Mutations in a helical minibinder directed at acylphosphatase

An arginine at the start of a helix, just beyond a glycine-valine-glycine loop, distinguished the binding site on the target, an acylphosphatase from Bacillota. A tyrosine lay next to it, and a second loop supplied another arginine and a phenylalanine.

Target sequence: MRKRILFYGRVQGVGFRYSSYTEANLIGLTGWVRNLSDGTVEMEVQGTKEKIQQLIENISSQRFISIEYKEEEQIEEIEEEGFEIR

Starting sequence of the 70-residue binder: SRRRRAVARQLRDLAREDDVDLAIDRAHVAIEEIERAAGGDPGEKAYLLRLLVRAFREVLRRARRRARRQ

Predicted complex (target, then binder):
């Protein structure tokens, strides 16, 4: 499955993008993560539902990151390799 | 120790990061790794944090150099 997620809270400048990048590549998720100008983090992530949940739990466990709210949308899968920071 | 050496390598790699915004993200992750490597030893934590400060000063030095060339 593929999801587009917007993360709200203390999510920029606190390691979110880099933590996402390292964990997603480690566990085999594909997609990308970026900071938006409104202070949110946008992610598209593709893989199994269980691995996507694992990624979000890992990010949420980081000391400096505080996810206060997120918006999720399931979107169409695409063919791609790796997970990158945009 | 193995954890100390791994953190030191991570910090040397961080020093070479030319995207300052991303370097800030990497520094936050490094703080987590420093705390694990120090294992509650305040002297070890202080030592590794000094290495982080040195790495980030290099990030800023390289960034200032790039700005002057433009």
């Amino acid at each position: 499955m593929r999801k587009r997620i917007l993360f709200y809270g203390r999510v920029q400048g606190v390691g979110f993008r880099y933590s996402s990048y390292t964990e997603a590549n480690l566990i085999g998720l594909t997609g990308w993560v970026r900071n938006l100008s409104d202070g949110t983090v946008e992610m598209e992530v593709q893989g199994t539902k269980e691995k996507i949940q694992q990624l979000i739990e890992n990010i949420s466990s980081q000391r400096f990151i505080s996810i206060e709210y997120k918006e999720e949308e399931q979107i169409e899968e695409i063919e791609e390799e790796g997970f990158e920071i945009r | 120790s193995r954890r100390r050496r791994a953190v030191a390598r991570q910090l040397r790699d961080l020093a070479r990061e030319d995207d300052v915004d991303l370097a800030i993200d990497r520094a936050h992750v490094a703080i987590e790794e420093i705390e694990r490597a120090a294992g509650g030893d305040p002297g070890e934590k202080a030592y590794l944090l000094r290495l982080l400060v040195r790495a980030f000063r290099e990030v800023l030095r390289r960034a200032r150099r790039r700005a002057r060339r433009q």

The binder initially met the target through helix 2. Its Asp25 formed a salt bridge with target Arg17 and hydrogen bonds to the nearby backbone, while its Leu22, Arg26 and Val29 lay against target Tyr18. Farther along, binder His28, Ile31, Glu32 and Glu35 faced the target loop carrying Arg63 and Phe64.

Each round introduced mutations into the template, meaning the best binder up to that point, and was judged against it. All structures and effects on binding came from computation rather than experiment.

Round 1. L22Q, in helix 2, was predicted to diminish binding sharply. The leucine had rested against target Tyr18 and Ile85, whereas the glutamine variant could not be placed reliably on the target. A polar amide was probably a poor partner for these largely nonpolar side chains, and Leu22 was retained.

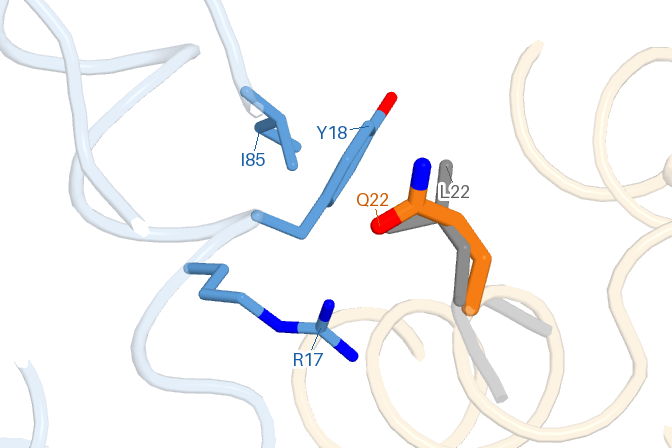
L22Q is shown near target Arg17, Tyr18 and Ile85, with the old side chain in gray, the new one in orange and target residues in blue. Each close-up shows one of several predicted models, with close polar atoms joined by dashes; the text follows the consensus of the predictions, so the two can differ.

Round 2. D25E was inferior by the score and was dropped. Binder Asp25 had hydrogen-bonded to the backbone of target Gly15 and Arg17 while pairing with the arginine's charge. Glutamate left the binding mode uncertain. Since the charge was unchanged, the extra methylene probably disturbed the fit of the carboxylate.

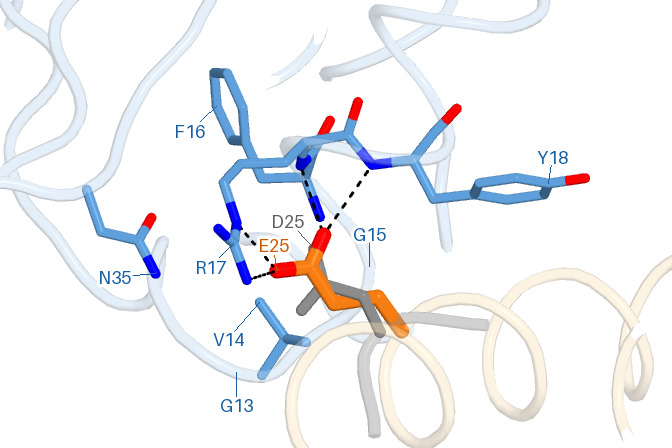
D25E is shown with the target segment from Gly13 to Tyr18 and with Asn35.

Round 3. D25N was predicted to destabilize the complex severely, and no dependable bound arrangement emerged. Asparagine is about the size of aspartate but is neutral, so it could not reproduce the salt bridge to target Arg17. Together with the previous round, this suggested that both charge and length mattered, and Asp25 stayed.

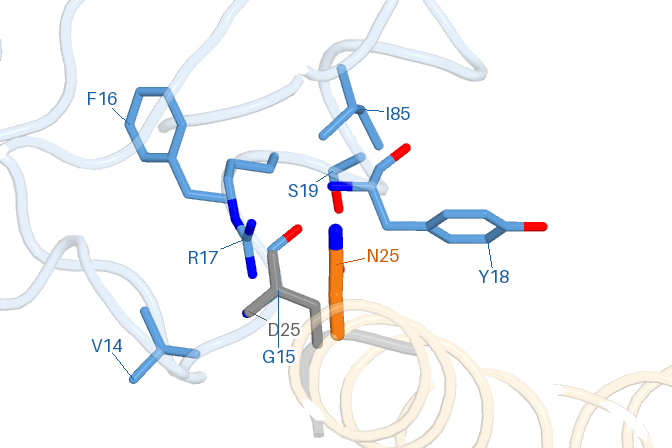
The D25N variant is overlaid on the template's pose, beside target Val14 to Ser19 and Ile85.

Round 4. R26I and E32V, both in helix 2, were together predicted to boost binding, and the variant became the template. Binder Ile26 lay against target Tyr18, as the arginine had. Binder Val32 gave up the glutamate's hydrogen bond to the backbone of target Arg63, but still touched that residue and also reached Phe64. Elsewhere, binder Asp13 gained a hydrogen bond to target Tyr18, and binder Asp25 lost its bond to the target Arg17 backbone. Compact nonpolar side chains plausibly suited the aromatic rings, although neither mutation could be credited separately.

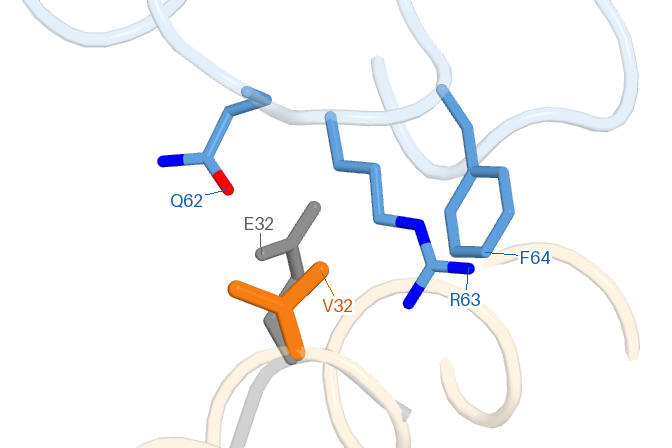
E32V is shown beside target Gln62, Arg63 and Phe64.

Round 5. By the score, I31Q was far inferior to the template. Glutamine still touched target Phe64, as isoleucine had, and binder Asp25 recovered its hydrogen bond to the target Arg17 backbone. The likely cost lay in holding a polar amide against a phenyl ring in place of a hydrocarbon. Ile31 was kept.

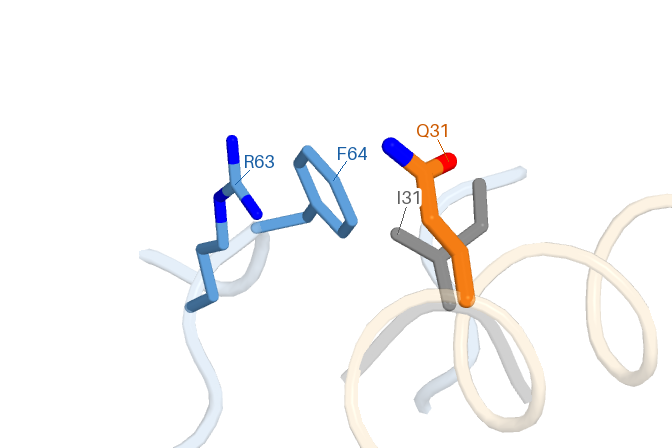
I31Q is shown with target Arg63 and Phe64.

Round 6. L22E was predicted to diminish binding greatly and was discarded. In this template Leu22 contacted target Ile85, but with glutamate the binder had no trustworthy placement. As with glutamine, the result pointed to a need for nonpolar surface here, which a negative charge near target Arg17 apparently could not replace.

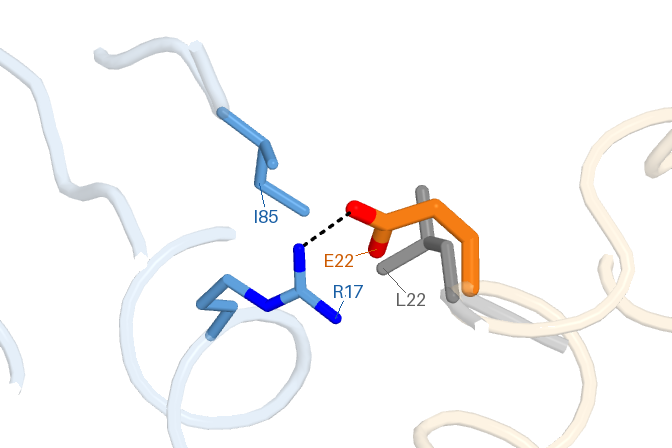
L22E is shown next to target Arg17 and Ile85.

Round 7. I26W was predicted to destabilize the complex, so Ile26 remained. Tryptophan preserved the contact with target Tyr18 and added a hydrogen bond to it, but binder Asp13 lost its own bond to that tyrosine. Binder Asp25 also exchanged its salt bridge with target Arg17 for hydrogen bonds to the backbone of Phe16, Arg17 and Tyr18. The bulky indole may have shifted the binder enough to trade useful interactions for less valuable ones.

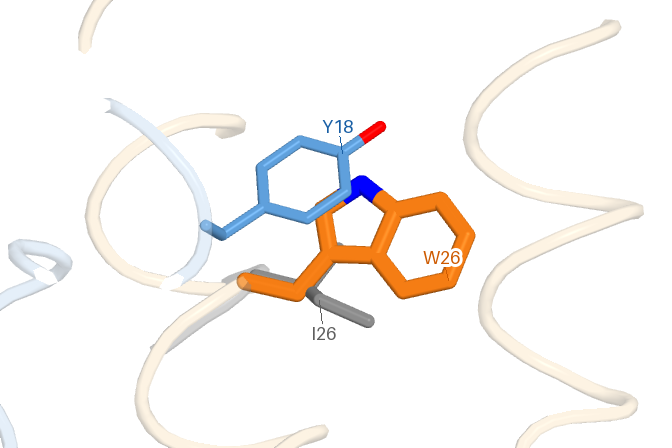
I26W is shown with target Tyr18.

Round 8. H28Y, in helix 2, left predicted binding essentially unchanged. Tyrosine lay against target Val14 and Phe64, like histidine, and additionally touched Gly13. The space between the target's loops seemed to accept a larger ring without rewarding it, and the template kept His28.

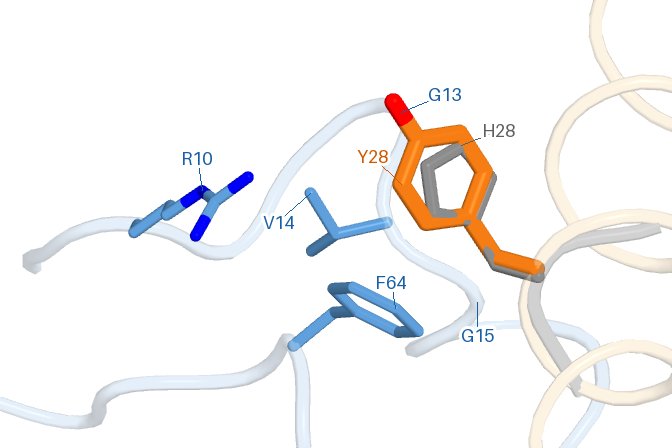
H28Y is shown among target Arg10, Gly13, Val14, Gly15 and Phe64.

Round 9. A30L was superior by the score and was carried forward. Neither alanine nor leucine at this helix 2 position touched the target consistently, but binder Gln10, in helix 1, came into contact with target Tyr18. The effect was presumably indirect, perhaps because the larger side chain adjusted how the binder's helices sat against each other.

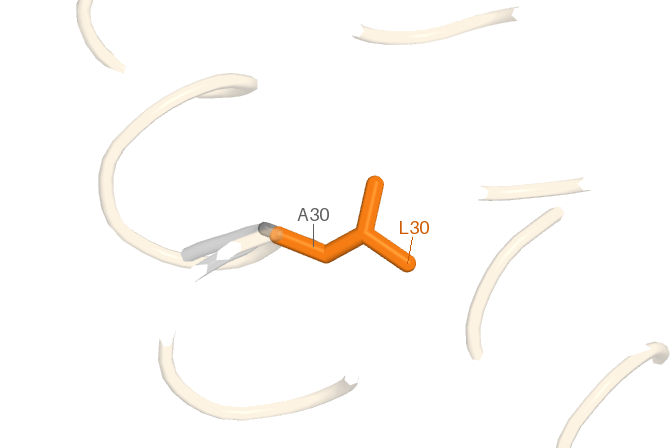
A30L is shown with no target residue near enough to be drawn.

Round 10. D13V, in helix 1, was about level with the template by the score. Aspartate had both touched target Tyr18 and hydrogen-bonded to it, whereas valine offered only nonpolar contact. The hydrogen bond may have been worth little, or hydrophobic contact may have made up for it. Asp13 was retained.

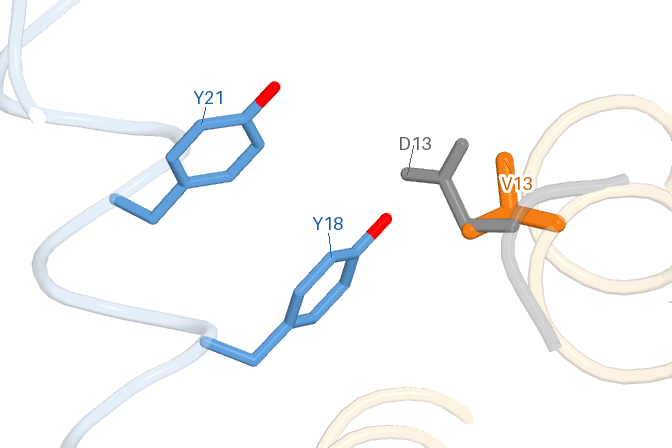
D13V is shown near target Tyr18 and Tyr21.

Round 11. H28I and I31F together made no appreciable difference to the predicted stability of the complex, and neither was adopted. Binder Ile28 maintained contact with target Val14 and Phe64 but lacked the hydrogen bond that histidine made to the target Gly13 backbone in this template. Binder Phe31 met target Phe64, as isoleucine had. The patch appeared to tolerate different hydrophobic shapes, although opposing effects of the mutations could have cancelled.

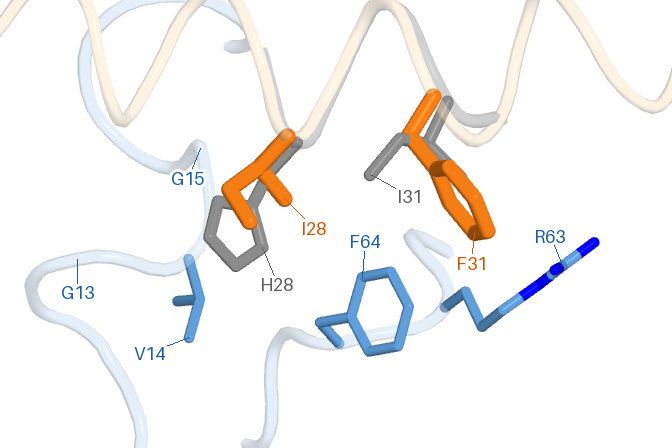
H28I and I31F are shown with target Gly13 to Gly15, Arg63 and Phe64.

Round 12. D25E combined with I26M was predicted to destabilize the complex markedly and was rejected. Glutamate kept the salt bridge to target Arg17, but the backbone hydrogen bonds moved from target Val14 and Gly15 to Phe16, Arg17 and Tyr18. Methionine still touched target Tyr18, while binder Gln10 and Asp13 lost their hold on it. The longer acid may have displaced the binder, consistent with round 2, but the contribution of methionine could not be separated.

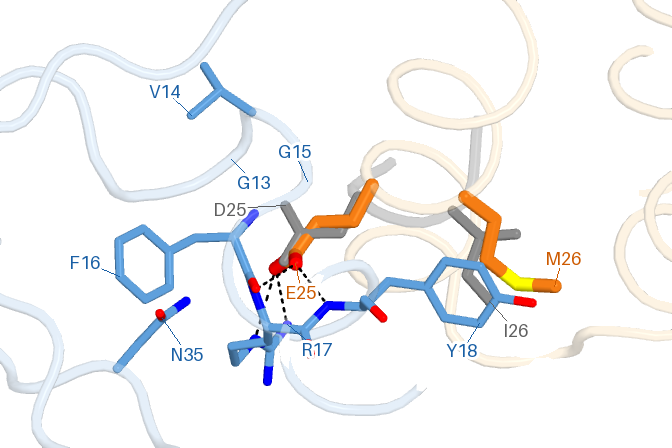
D25E and I26M are shown beside target Gly13 to Tyr18 and Asn35.

Round 13. V29I, in helix 2, was predicted to diminish binding substantially. Valine had sat against target Gly15 and Tyr18, and isoleucine kept those contacts while reaching Gln62. However, binder Gln10 and Asp13 again parted from target Tyr18. Glycine allows a partner to approach its backbone closely, so even one added carbon may have wedged the surfaces apart. Val29 stayed.

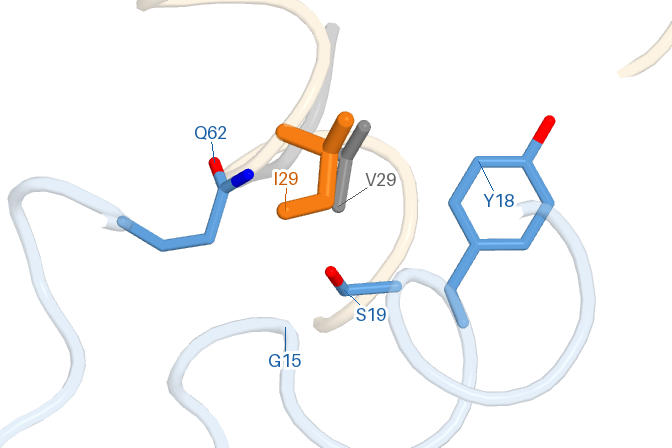
V29I is shown among target Gly15, Tyr18, Ser19 and Gln62.

Round 14. H28E proved greatly inferior by the score and was set aside. Histidine had lain against target Val14 and Phe64 and bonded to the Gly13 backbone, whereas the glutamate variant had no well-defined position on the target. Stripping water from a carboxylate between hydrophobic side chains was probably too costly.

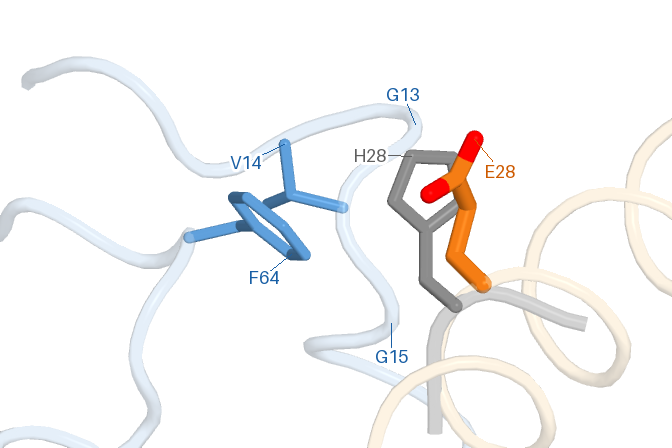
H28E is shown with target Gly13, Val14, Gly15 and Phe64.

Round 15. H28V was predicted to stabilize the complex and entered the template. Valine retained the contacts with target Val14 and Phe64 without the hydrogen bond to Gly13. Binder Asp21 gained a salt bridge to target Arg17, while binder Ile31 lost contact with target Phe64. A small nonpolar side chain may have let the helix settle more favorably. Hydrophobicity alone seemed insufficient, since neither tyrosine nor isoleucine, the latter tested with I31F, had brought a gain.

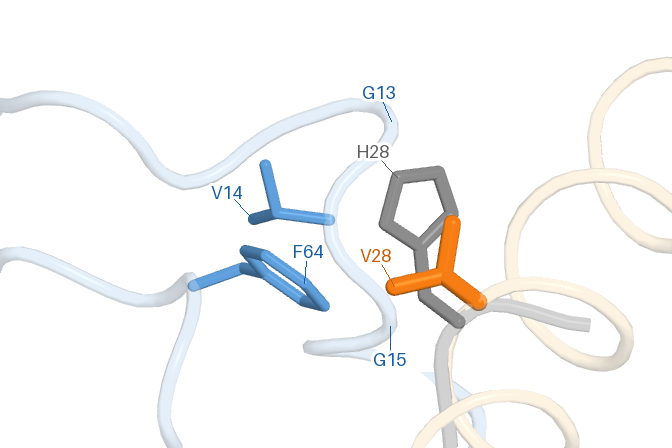
H28V is shown beside target Gly13 to Gly15 and Phe64.

Round 16. Q10T, in helix 1, was predicted to boost binding and was adopted. Both glutamine and threonine rested against target Tyr18, so the contacts did not explain the gain. One possibility was that the shorter, branched side chain had less freedom to lose on meeting the ring.

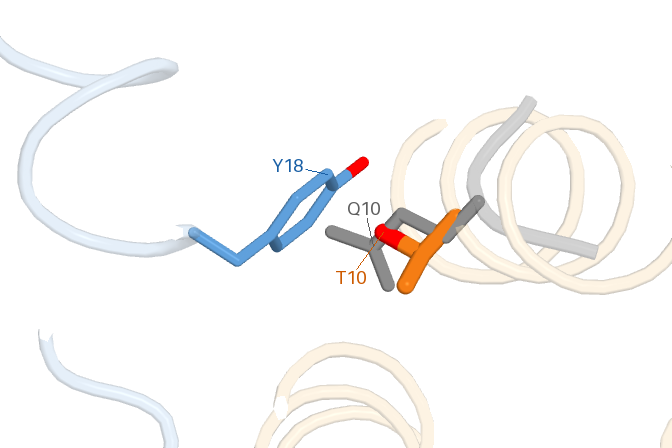
Q10T is shown next to target Tyr18.

Round 17. T10M with I26F was far inferior by the score, leaving the template as it was. Unlike threonine, methionine made no lasting contact with the target. Phenylalanine took over the isoleucine's contact with target Tyr18, but binder Asp13 lost its interactions with that ring, and binder Asp25 regained a hydrogen bond to the target Arg17 backbone. Helix 1 thus appeared to disengage from the tyrosine. The partial resemblance to I26W suggested crowding at binder position 26, though either mutation could have been responsible.

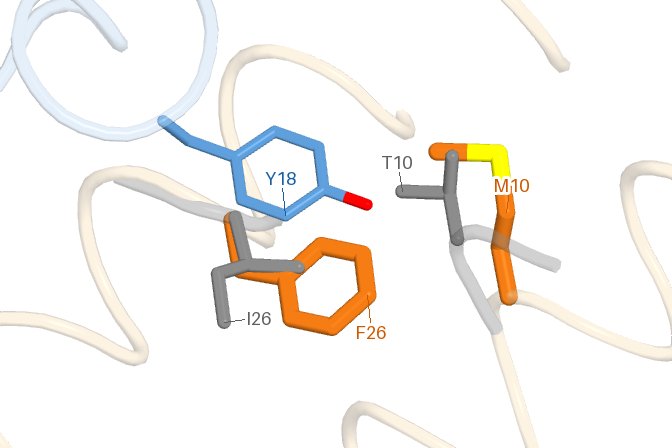
T10M and I26F are shown with target Tyr18.

Round 18. V32W was predicted to diminish binding and was not kept. In this template valine lay against target Phe64, whereas tryptophan lay against Arg63 instead. The indole was possibly too large for the space beside the phenyl ring, and contact with a flexible arginine may have been a poor substitute.

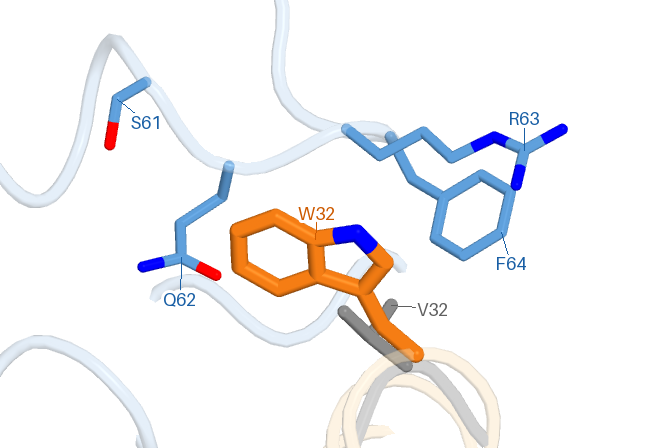
V32W is shown along the target segment from Ser61 to Phe64.

Round 19. I26L was predicted to destabilize the complex strongly, and Ile26 was retained. Both isomers touched target Tyr18, and binder Asp21 even gained a hydrogen bond to target Asn35, so the contacts left the loss unexplained. Isoleucine branches closer to the backbone than leucine, which may have given it a better fit against the ring.

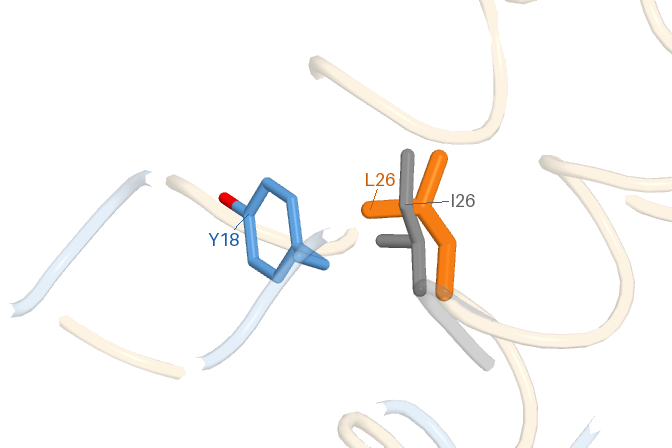
I26L is shown beside target Tyr18.

The best design was the template established in round 16, carrying Q10T, R26I, H28V, A30L and E32V. It was far superior to the starting binder by the score, and its interface was predicted with confidence.

Final sequence: SRRRRAVARTLRDLAREDDVDLAIDIAVVLIVEIERAAGGDPGEKAYLLRLLVRAFREVLRRARRRARRQ

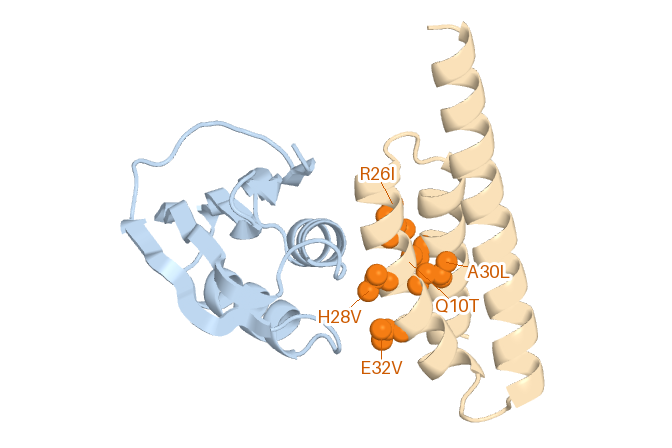
The whole final complex is shown with the target in pale blue, the binder in pale orange and the side chains that differ from the start as orange spheres.

Overall, the predictions favored a charged anchor surrounded by closely fitted, mostly nonpolar side chains. The anchor was binder Asp25, which in the final design bonded to the backbone of target Gly13, Val14 and Gly15 and paired with Arg17. Binder Asp21 and Glu35 added salt bridges to target Arg17 and Arg63, respectively, although neither was varied. Around target Tyr18, the preferred binder residues were Ile26, Val29 and Thr10, with either aspartate or valine at position 13. Leucine was favored at binder position 22, against target Ile85, and at position 30, outside the contact surface. Toward target Val14 and Phe64, the predictions favored valine at binder position 28, a hydrophobic residue at 31 and valine over tryptophan at 32.

The predictions argued against lengthening or neutralizing binder Asp25, and against glutamine or glutamate at position 22, glutamate at 28 and glutamine at 31. They also disfavored extra bulk at binder positions 26, 29 and 32. Shape appeared especially important beside target Tyr18, where mutations as conservative as V29I and I26L caused large losses in predicted binding.